User: The target is an anti-anti-sigma factor from Bacillales, possibly a single domain of it, and the binder is a 63-residue minibinder.

Target sequence: MSTEHKGDIWVIRIQGELTRNEEQPFFQVYPWLNQTEDTKYILFDMTGLQYINSAGISLLIRFVREAQQRQHSSFAFGVSPHYQKIFRIVGLTAYMELFPDEYSAMETLNARSSFEQ

Starting binder: PLTADSIRILIRLLKGVNDPDDRRAIAEMIKVVIRNNPGPGGDPEVRRLLRELIEIIRAAQAQ

Structure prediction before any mutation:
Amino acid sequence: MSTEHKGDIWVIRIQGELTRNEEQPFFQVYPWLNQTEDTKYILFDMTGLQYINSAGISLLIRFVREAQQRQHSSFAFGVSPHYQKIFRIVGLTAYMELFPDEYSAMETLNARSSFEQ
Amino acid sequence: PLTADSIRILIRLLKGVNDPDDRRAIAEMIKVVIRNNPGPGGDPEVRRLLRELIEIIRAAQAQ
Repeated sequence: MSTEHKGDIWVIRIQGELTRNEEQPFFQVYPWLNQTEDTKYILFDMTGLQYINSAGISLLIRFVREAQQRQHSSFAFGVSPHYQKIFRIVGLTAYMELFPDEYSAMETLNARSSFEQ
Repeated sequence: PLTADSIRILIRLLKGVNDPDDRRAIAEMIKVVIRNNPGPGGDPEVRRLLRELIEIIRAAQAQ
């Protein structure tokens, strides 16, 4: 898991698995996001996500709900069709809008950021 | 809309959650999904699965 700040977009890149074993790295990213006052959008890169279980879904739910309470909108790209279905039926997509790829996500979010300034 | 396959996936998901706080968080999100979708229609299998899912959600919220 790695992070990158691009303007008011905070990119979180997930590689491999998101399970209970990833809970500590996930919490370390979370406190750091609270220290970044310019962040408007949180963008998950899930291109490298190979596996997620119920613990991983719970971590995402807690993260995107907390982000929403702090007025940080959450988004994701690179989600496989299988996980897109799971995220939709569990209701996660109401809190985390999906884009097909990084280019479309960045183009859309940069446009939204410019309009709102 | 909810299909039998989608409900089976949700049931399996919730039954696999060991942590009570995680189960409650996931159950609450699924509850909103059920509220926002039309009833099961006439399909008896969908009705049976939905009743099971609702019972699992209630159990998760009571723990």

What is the site like?

Advisor: It is mostly helical. The target offers a nonpolar patch including Ile57, Ile61, Ile86, Ile89, Val90, Leu92 and Tyr95, the small residues Ser54, Ala55 and Ser58, and the charged Arg20, Glu23, Arg62 and Arg65. The binder meets it with helices 1 and 2 and the loop between them. All structures and binding effects here are computed predictions rather than measurements.

User: Each change is made to the binder and compared with the template, the best design so far. What does Asp22Asn do?

Advisor: It is predicted to be damaging. In helix 2, Asp22 hydrogen-bonds to target Ser58 and forms a salt bridge with target Arg62. Neutral asparagine still lies against Ser58 but loses that hydrogen bond and offers Arg62 only a hydrogen bond, probably a poor trade. The starting design remains the template.

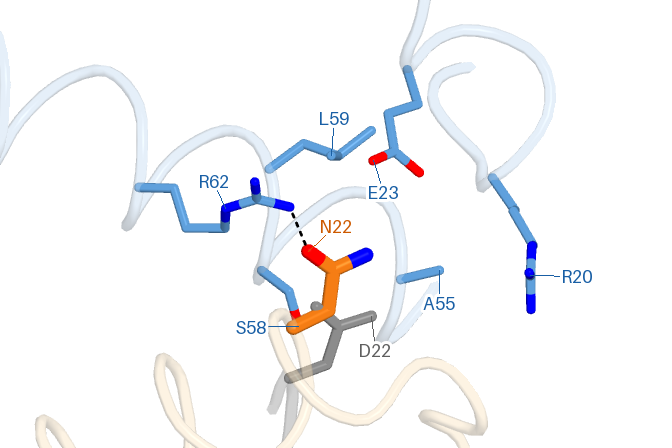
Asp22Asn near target Ser58 and Arg62, with the old side chain gray, the new one orange and target residues blue. Here and below, any dashes link polar atoms that lie close in one sampled model; only those that persist from model to model count as bonds in the text.

User: What about Val33Leu?

Advisor: This design is inferior by the score and is dropped. Either side chain at this helix 2 position only grazes target Ile89, Val90 and Gly91. Meanwhile, binder Ser6 loses target Ile89, and binder Leu13 loses target Ser54 and Ile57, so the extra bulk may nudge helix 1 aside.

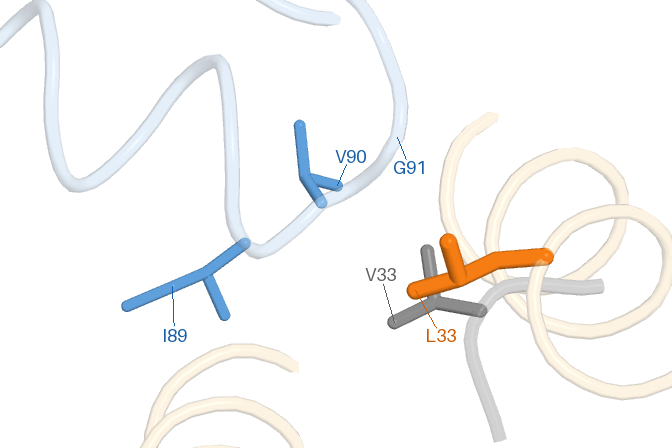
Val33Leu beside target Ile89, Val90 and Gly91.

User: And Leu10Lys, in helix 1?

Advisor: The change is predicted to be damaging and is not kept. Leu10 rests on target Ile89 and Val90, whereas lysine reaches only Ile89, and binder Ser6 and Leu13 also lose contacts. A charged tip probably suits this nonpolar patch poorly.

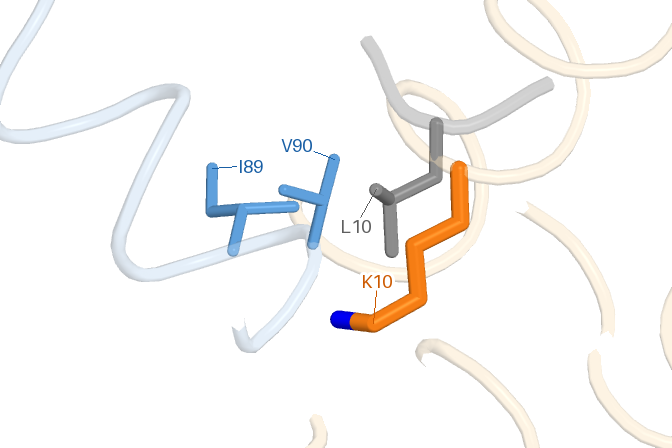
Leu10Lys beside target Ile89 and Val90.

User: How does Ile9Thr+Asp22Ala fare?

Advisor: It is far inferior by the score, with no reliable placement on the target. Threonine puts a smaller, polar group where Ile9 meets target Ile89, and alanine cannot make Asp22's polar bonds to target Ser58 and Arg62. Either could be responsible, and neither is kept.

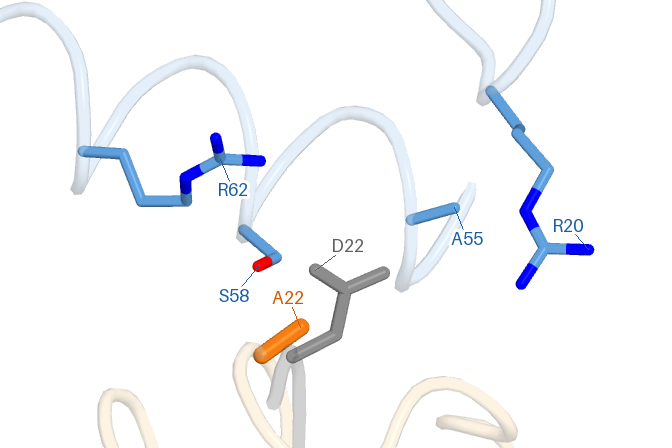
Asp22Ala near target Arg20, Ala55, Ser58 and Arg62.

User: What happens with Asp22Ser?

Advisor: It is predicted to be severely damaging, leaving the binder's position uncertain. Serine is polar, but it is uncharged and perhaps too short to span target Ser58 and Arg62 as aspartate does. The template stands.

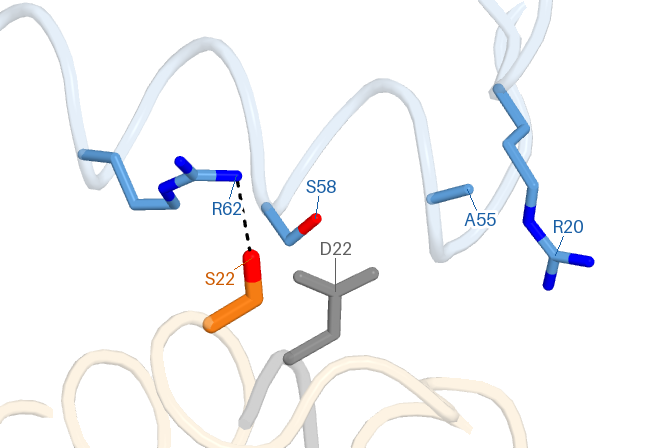
Asp22Ser near target Arg20, Ala55, Ser58 and Arg62.

User: What does Ile30Trp do?

Advisor: The design is far inferior by the score and is set aside. Ile30, in helix 2, sits against target Val90. With tryptophan no dependable complex emerges, which suggests too little room for its large rings.

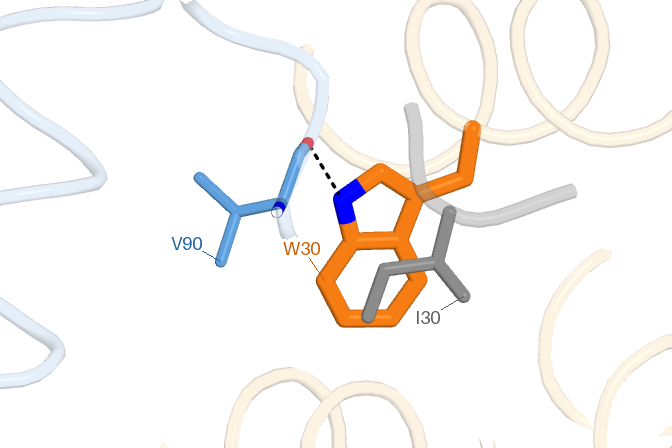
Ile30Trp beside target Val90.

User: And Ser6Gln+Val17Leu?

Advisor: Together they are predicted to be severely damaging, and both are dropped. Ser6 in helix 1 touches target Ile89, and Val17 in the loop touches target Ser54. Both replacements are larger and may crowd the site, but the binder has no trustworthy placement, and the blame cannot be divided.

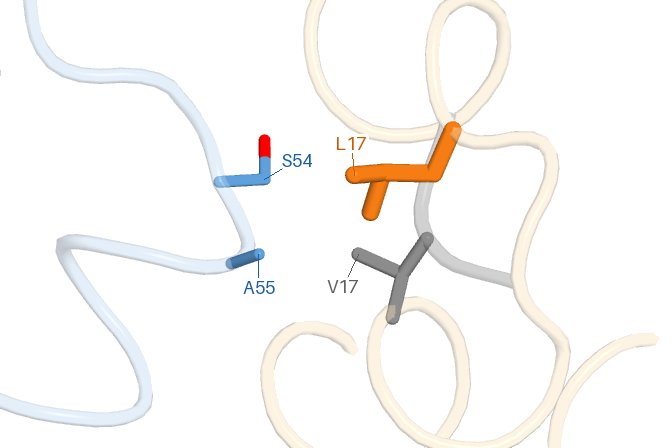
Val17Leu beside target Ser54 and Ala55.

User: What about Gln61Leu, in the binder's helix 3?

Advisor: It is predicted to be advantageous and becomes the template. Neither side chain has a lasting contact with the target, so contacts do not explain the gain. Leucine might steady the binder's own helix. In this model, binder Asp22 pairs with target Arg20 instead of Arg62.

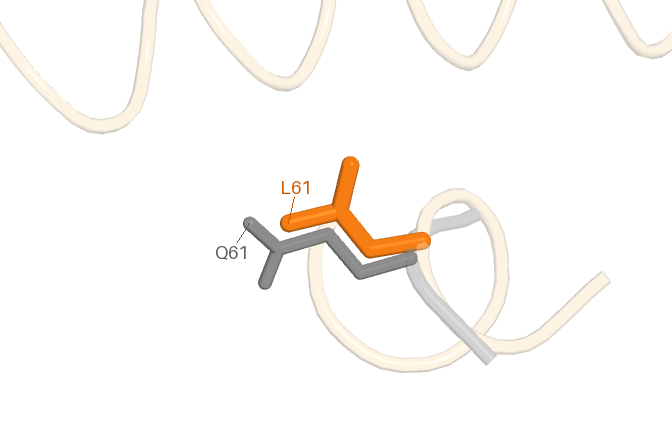
Gln61Leu, with no target residue close enough to be drawn.

User: How does Val17Leu fare alone?

Advisor: It is far inferior by the score, so valine stays. Leucine adds target Ala55 to the Ser54 contact, and binder Leu13 gains a backbone hydrogen bond to Ser54, but binder Met29 loses target Val90. The longer side chain may shift the binder on the nonpolar patch, at a cost the new contacts do not repay.

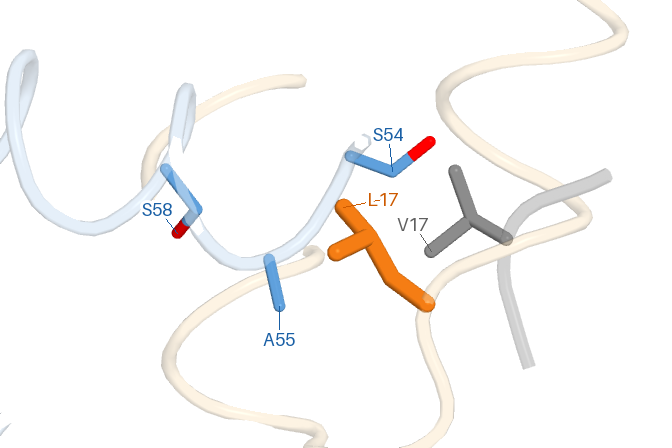
Val17Leu near target Ser54, Ala55 and Ser58.

User: And Asp19Gly, in the same loop?

Advisor: The change is predicted to be damaging and is discarded. Asp19 forms a salt bridge with target Arg20, while glycine holds no steady contact, and binder Ile9 also slips off target Ile89. The lost charge pair and a more flexible loop are both plausible causes.

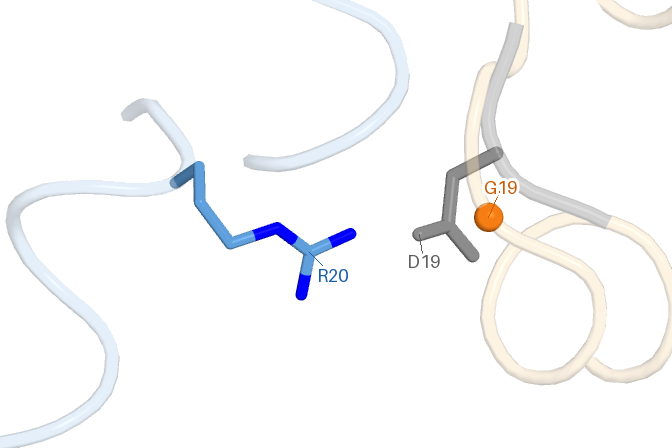
Asp19Gly near target Arg20.

User: What does Leu10Asp+Asp22Asn give?

Advisor: A design far inferior by the score, with no convincing placement, so the template is unchanged. Aspartate brings a charge to where Leu10 covers target Ile89 and Val90, and asparagine removes the charge that pairs with target Arg20. Both could contribute.

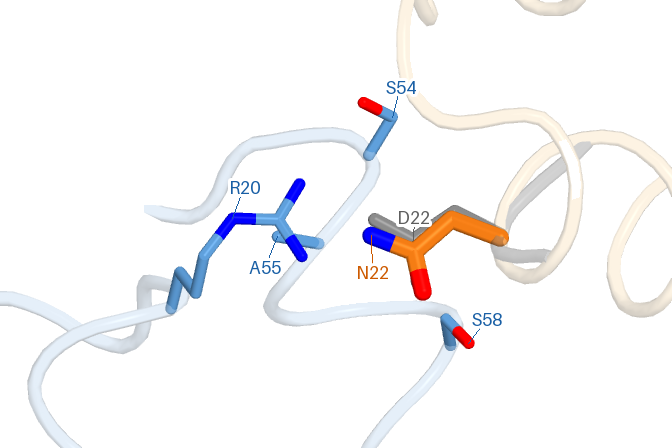
Asp22Asn, laid onto the earlier design's pose, near target Arg20, Ser54, Ala55 and Ser58.

User: What about Leu10Val?

Advisor: It is predicted to be severely damaging, and the complex cannot be modelled with confidence. Valine is nonpolar, but it is shorter and less suited to a helix. Covering target Ile89 and Val90 seems to need leucine's reach as well as its oily character, so leucine stays.

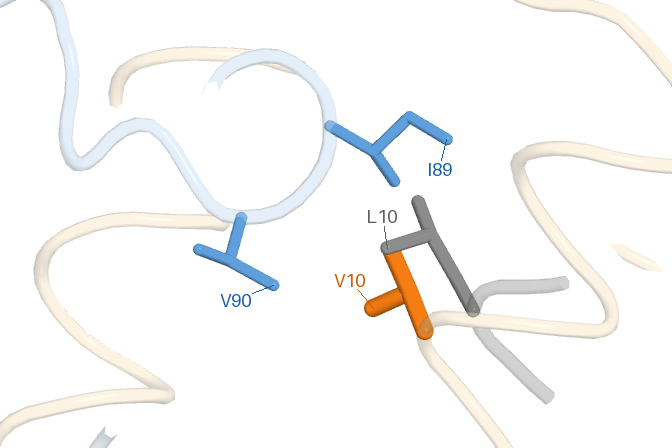
Leu10Val beside target Ile89 and Val90.

User: How does Met29Tyr do?

Advisor: It is far inferior by the score and is not kept. From helix 2, Met29 nestles among target Ile61, Val90, Gly91, Leu92 and Tyr95. Tyrosine yields no reliable placement, probably because a rigid ring cannot follow that hollow as flexible methionine does.

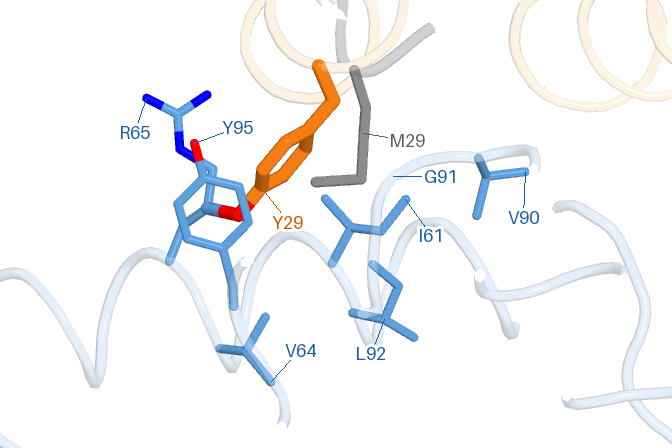
Met29Tyr among target Ile61, Val90, Gly91, Leu92 and Tyr95.

User: And Ala25Gly+Met29Leu?

Advisor: The pair is predicted to be severely damaging, again leaving the placement unresolved, and is dropped. Ala25 only brushes target Ser58 and Ile61, but glycine may loosen helix 2. Branched leucine may also fit methionine's hollow badly. The effects cannot be separated.

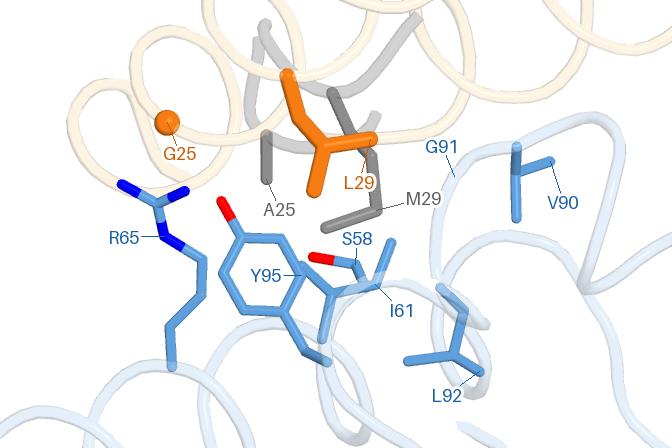
Ala25Gly+Met29Leu near target Ser58, Ile61, Val90, Leu92 and Tyr95.

User: What happens with Asp21Glu+Asp22Asn?

Advisor: This design is superior by the score and becomes the template. Asp21 has no steady target contact, whereas the longer Glu21 lies against target Arg62 and forms a salt bridge with it. Asn22 gives up the pairing with target Arg20, stays against Ser58 and hydrogen-bonds to Arg62. Binder Ala25 gains target Arg62, binder Ile26 gains target Val90, and the backbone of binder Leu13 bonds to target Ser54.

Asp22Asn alone is inferior on the starting design, so Glu21 may supply the charge that asparagine lacks. Asp21Glu is not tried alone, however, and the credit belongs to the pair.

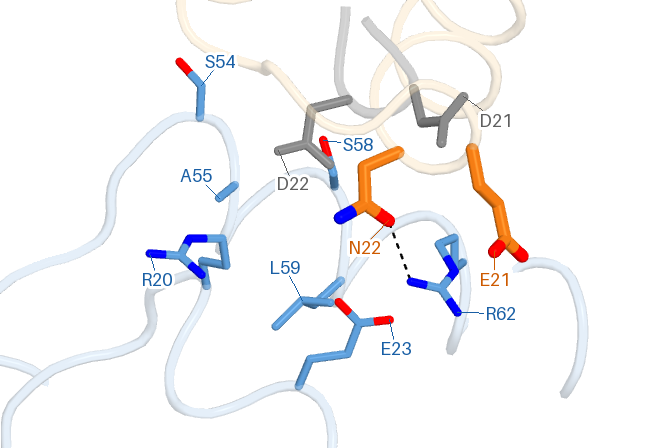
Asp21Glu+Asp22Asn near target Arg20, Glu23, Ser58 and Arg62.

User: What about Glu28Asp, also in helix 2?

Advisor: It is predicted to be advantageous and joins the template. Glu28 forms a salt bridge with target Arg65, which the shorter aspartate only skims, and binder Glu21 now sits near the like-charged target Glu23. These contacts do not explain the gain, though the salt bridge appears dispensable.

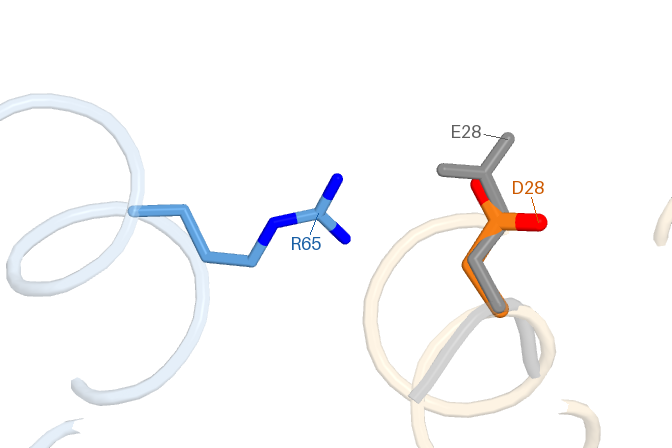
Glu28Asp beside target Arg65.

User: And Asp28Tyr?

Advisor: It is far inferior by the score, so aspartate stays. Tyrosine makes similarly faint contact with target Arg65, which leaves the drop unexplained. A negative charge near that arginine may help even without a salt bridge.

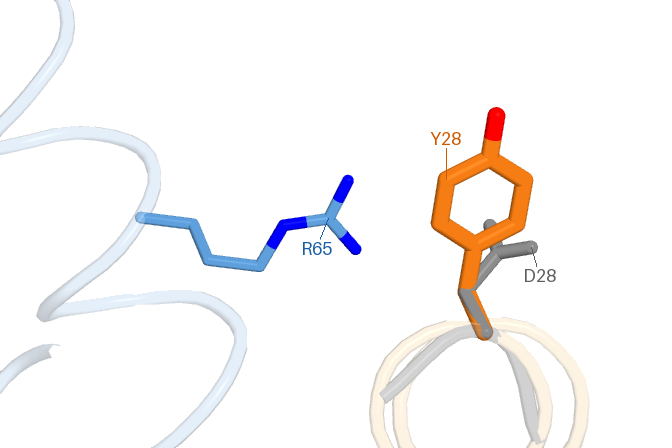
Asp28Tyr beside target Arg65.

User: How does Val17Leu+Gly41Ser fare?

Advisor: It is predicted to be severely damaging and is not kept. Leu17 again adds target Ala55 to the Ser54 contact, while binder Leu13 loses target Ile86. Binder position 41, in a loop, has no steady target contact either way. The result resembles Val17Leu alone, though serine may contribute.

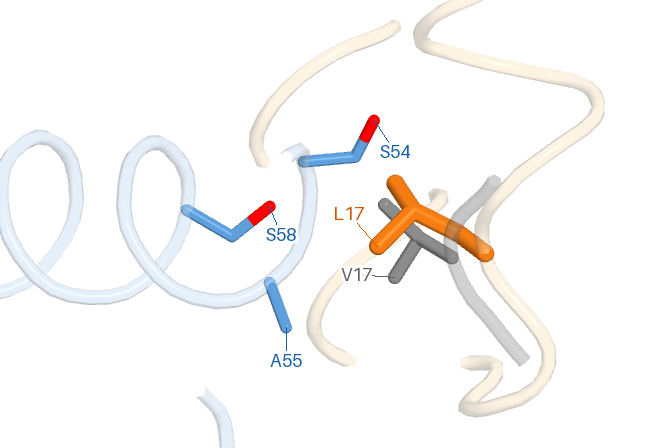
Val17Leu near target Ser54, Ala55 and Ser58.

User: Which design is best overall?

Advisor: The one carrying Asp21Glu+Asp22Asn+Glu28Asp+Gln61Leu. It is far superior to the start by the score, and its interface is predicted with confidence.

Final binder: PLTADSIRILIRLLKGVNDPENRRAIADMIKVVIRNNPGPGGDPEVRRLLRELIEIIRAALAQ

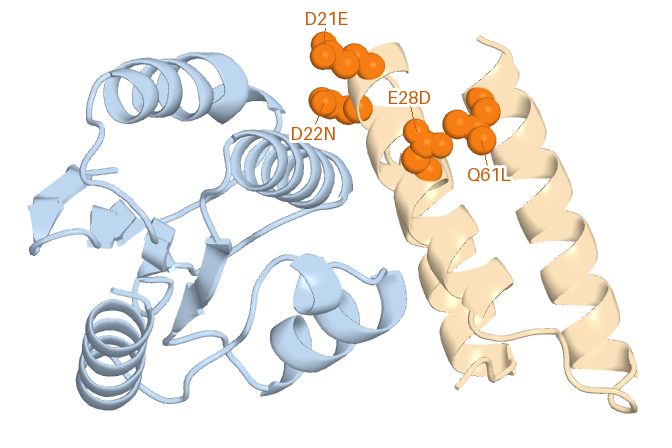
The whole final complex, with the target pale blue, the binder pale orange and the side chains that differ from the start as orange spheres.

User: What does this target want from a binder?

Advisor: The predictions favor a closely fitted nonpolar core. Binder Ile9, Leu10, Leu13, Ile26 and Ile30 cover target Ile61, Ile86, Ile89 and Val90, with Ser6 at the edge, while flexible Met29 fills the hollow by target Leu92 and Tyr95. Compact valines are preferred to leucine at binder positions 17 and 33.

Around that core, they favor acidic and polar side chains facing the target's arginines: Asp19 for Arg20, Glu21 together with Asn22 for Arg62 and Ser58, and Asp28 near Arg65. Binder Leu61 is also favored, without steady target contact.

They disfavor aromatic rings at binder positions 28, 29 and 30, a charged or shorter side chain at 10, glycine at 19, and removing the charge at 22 with no new acid reaching the target beside it.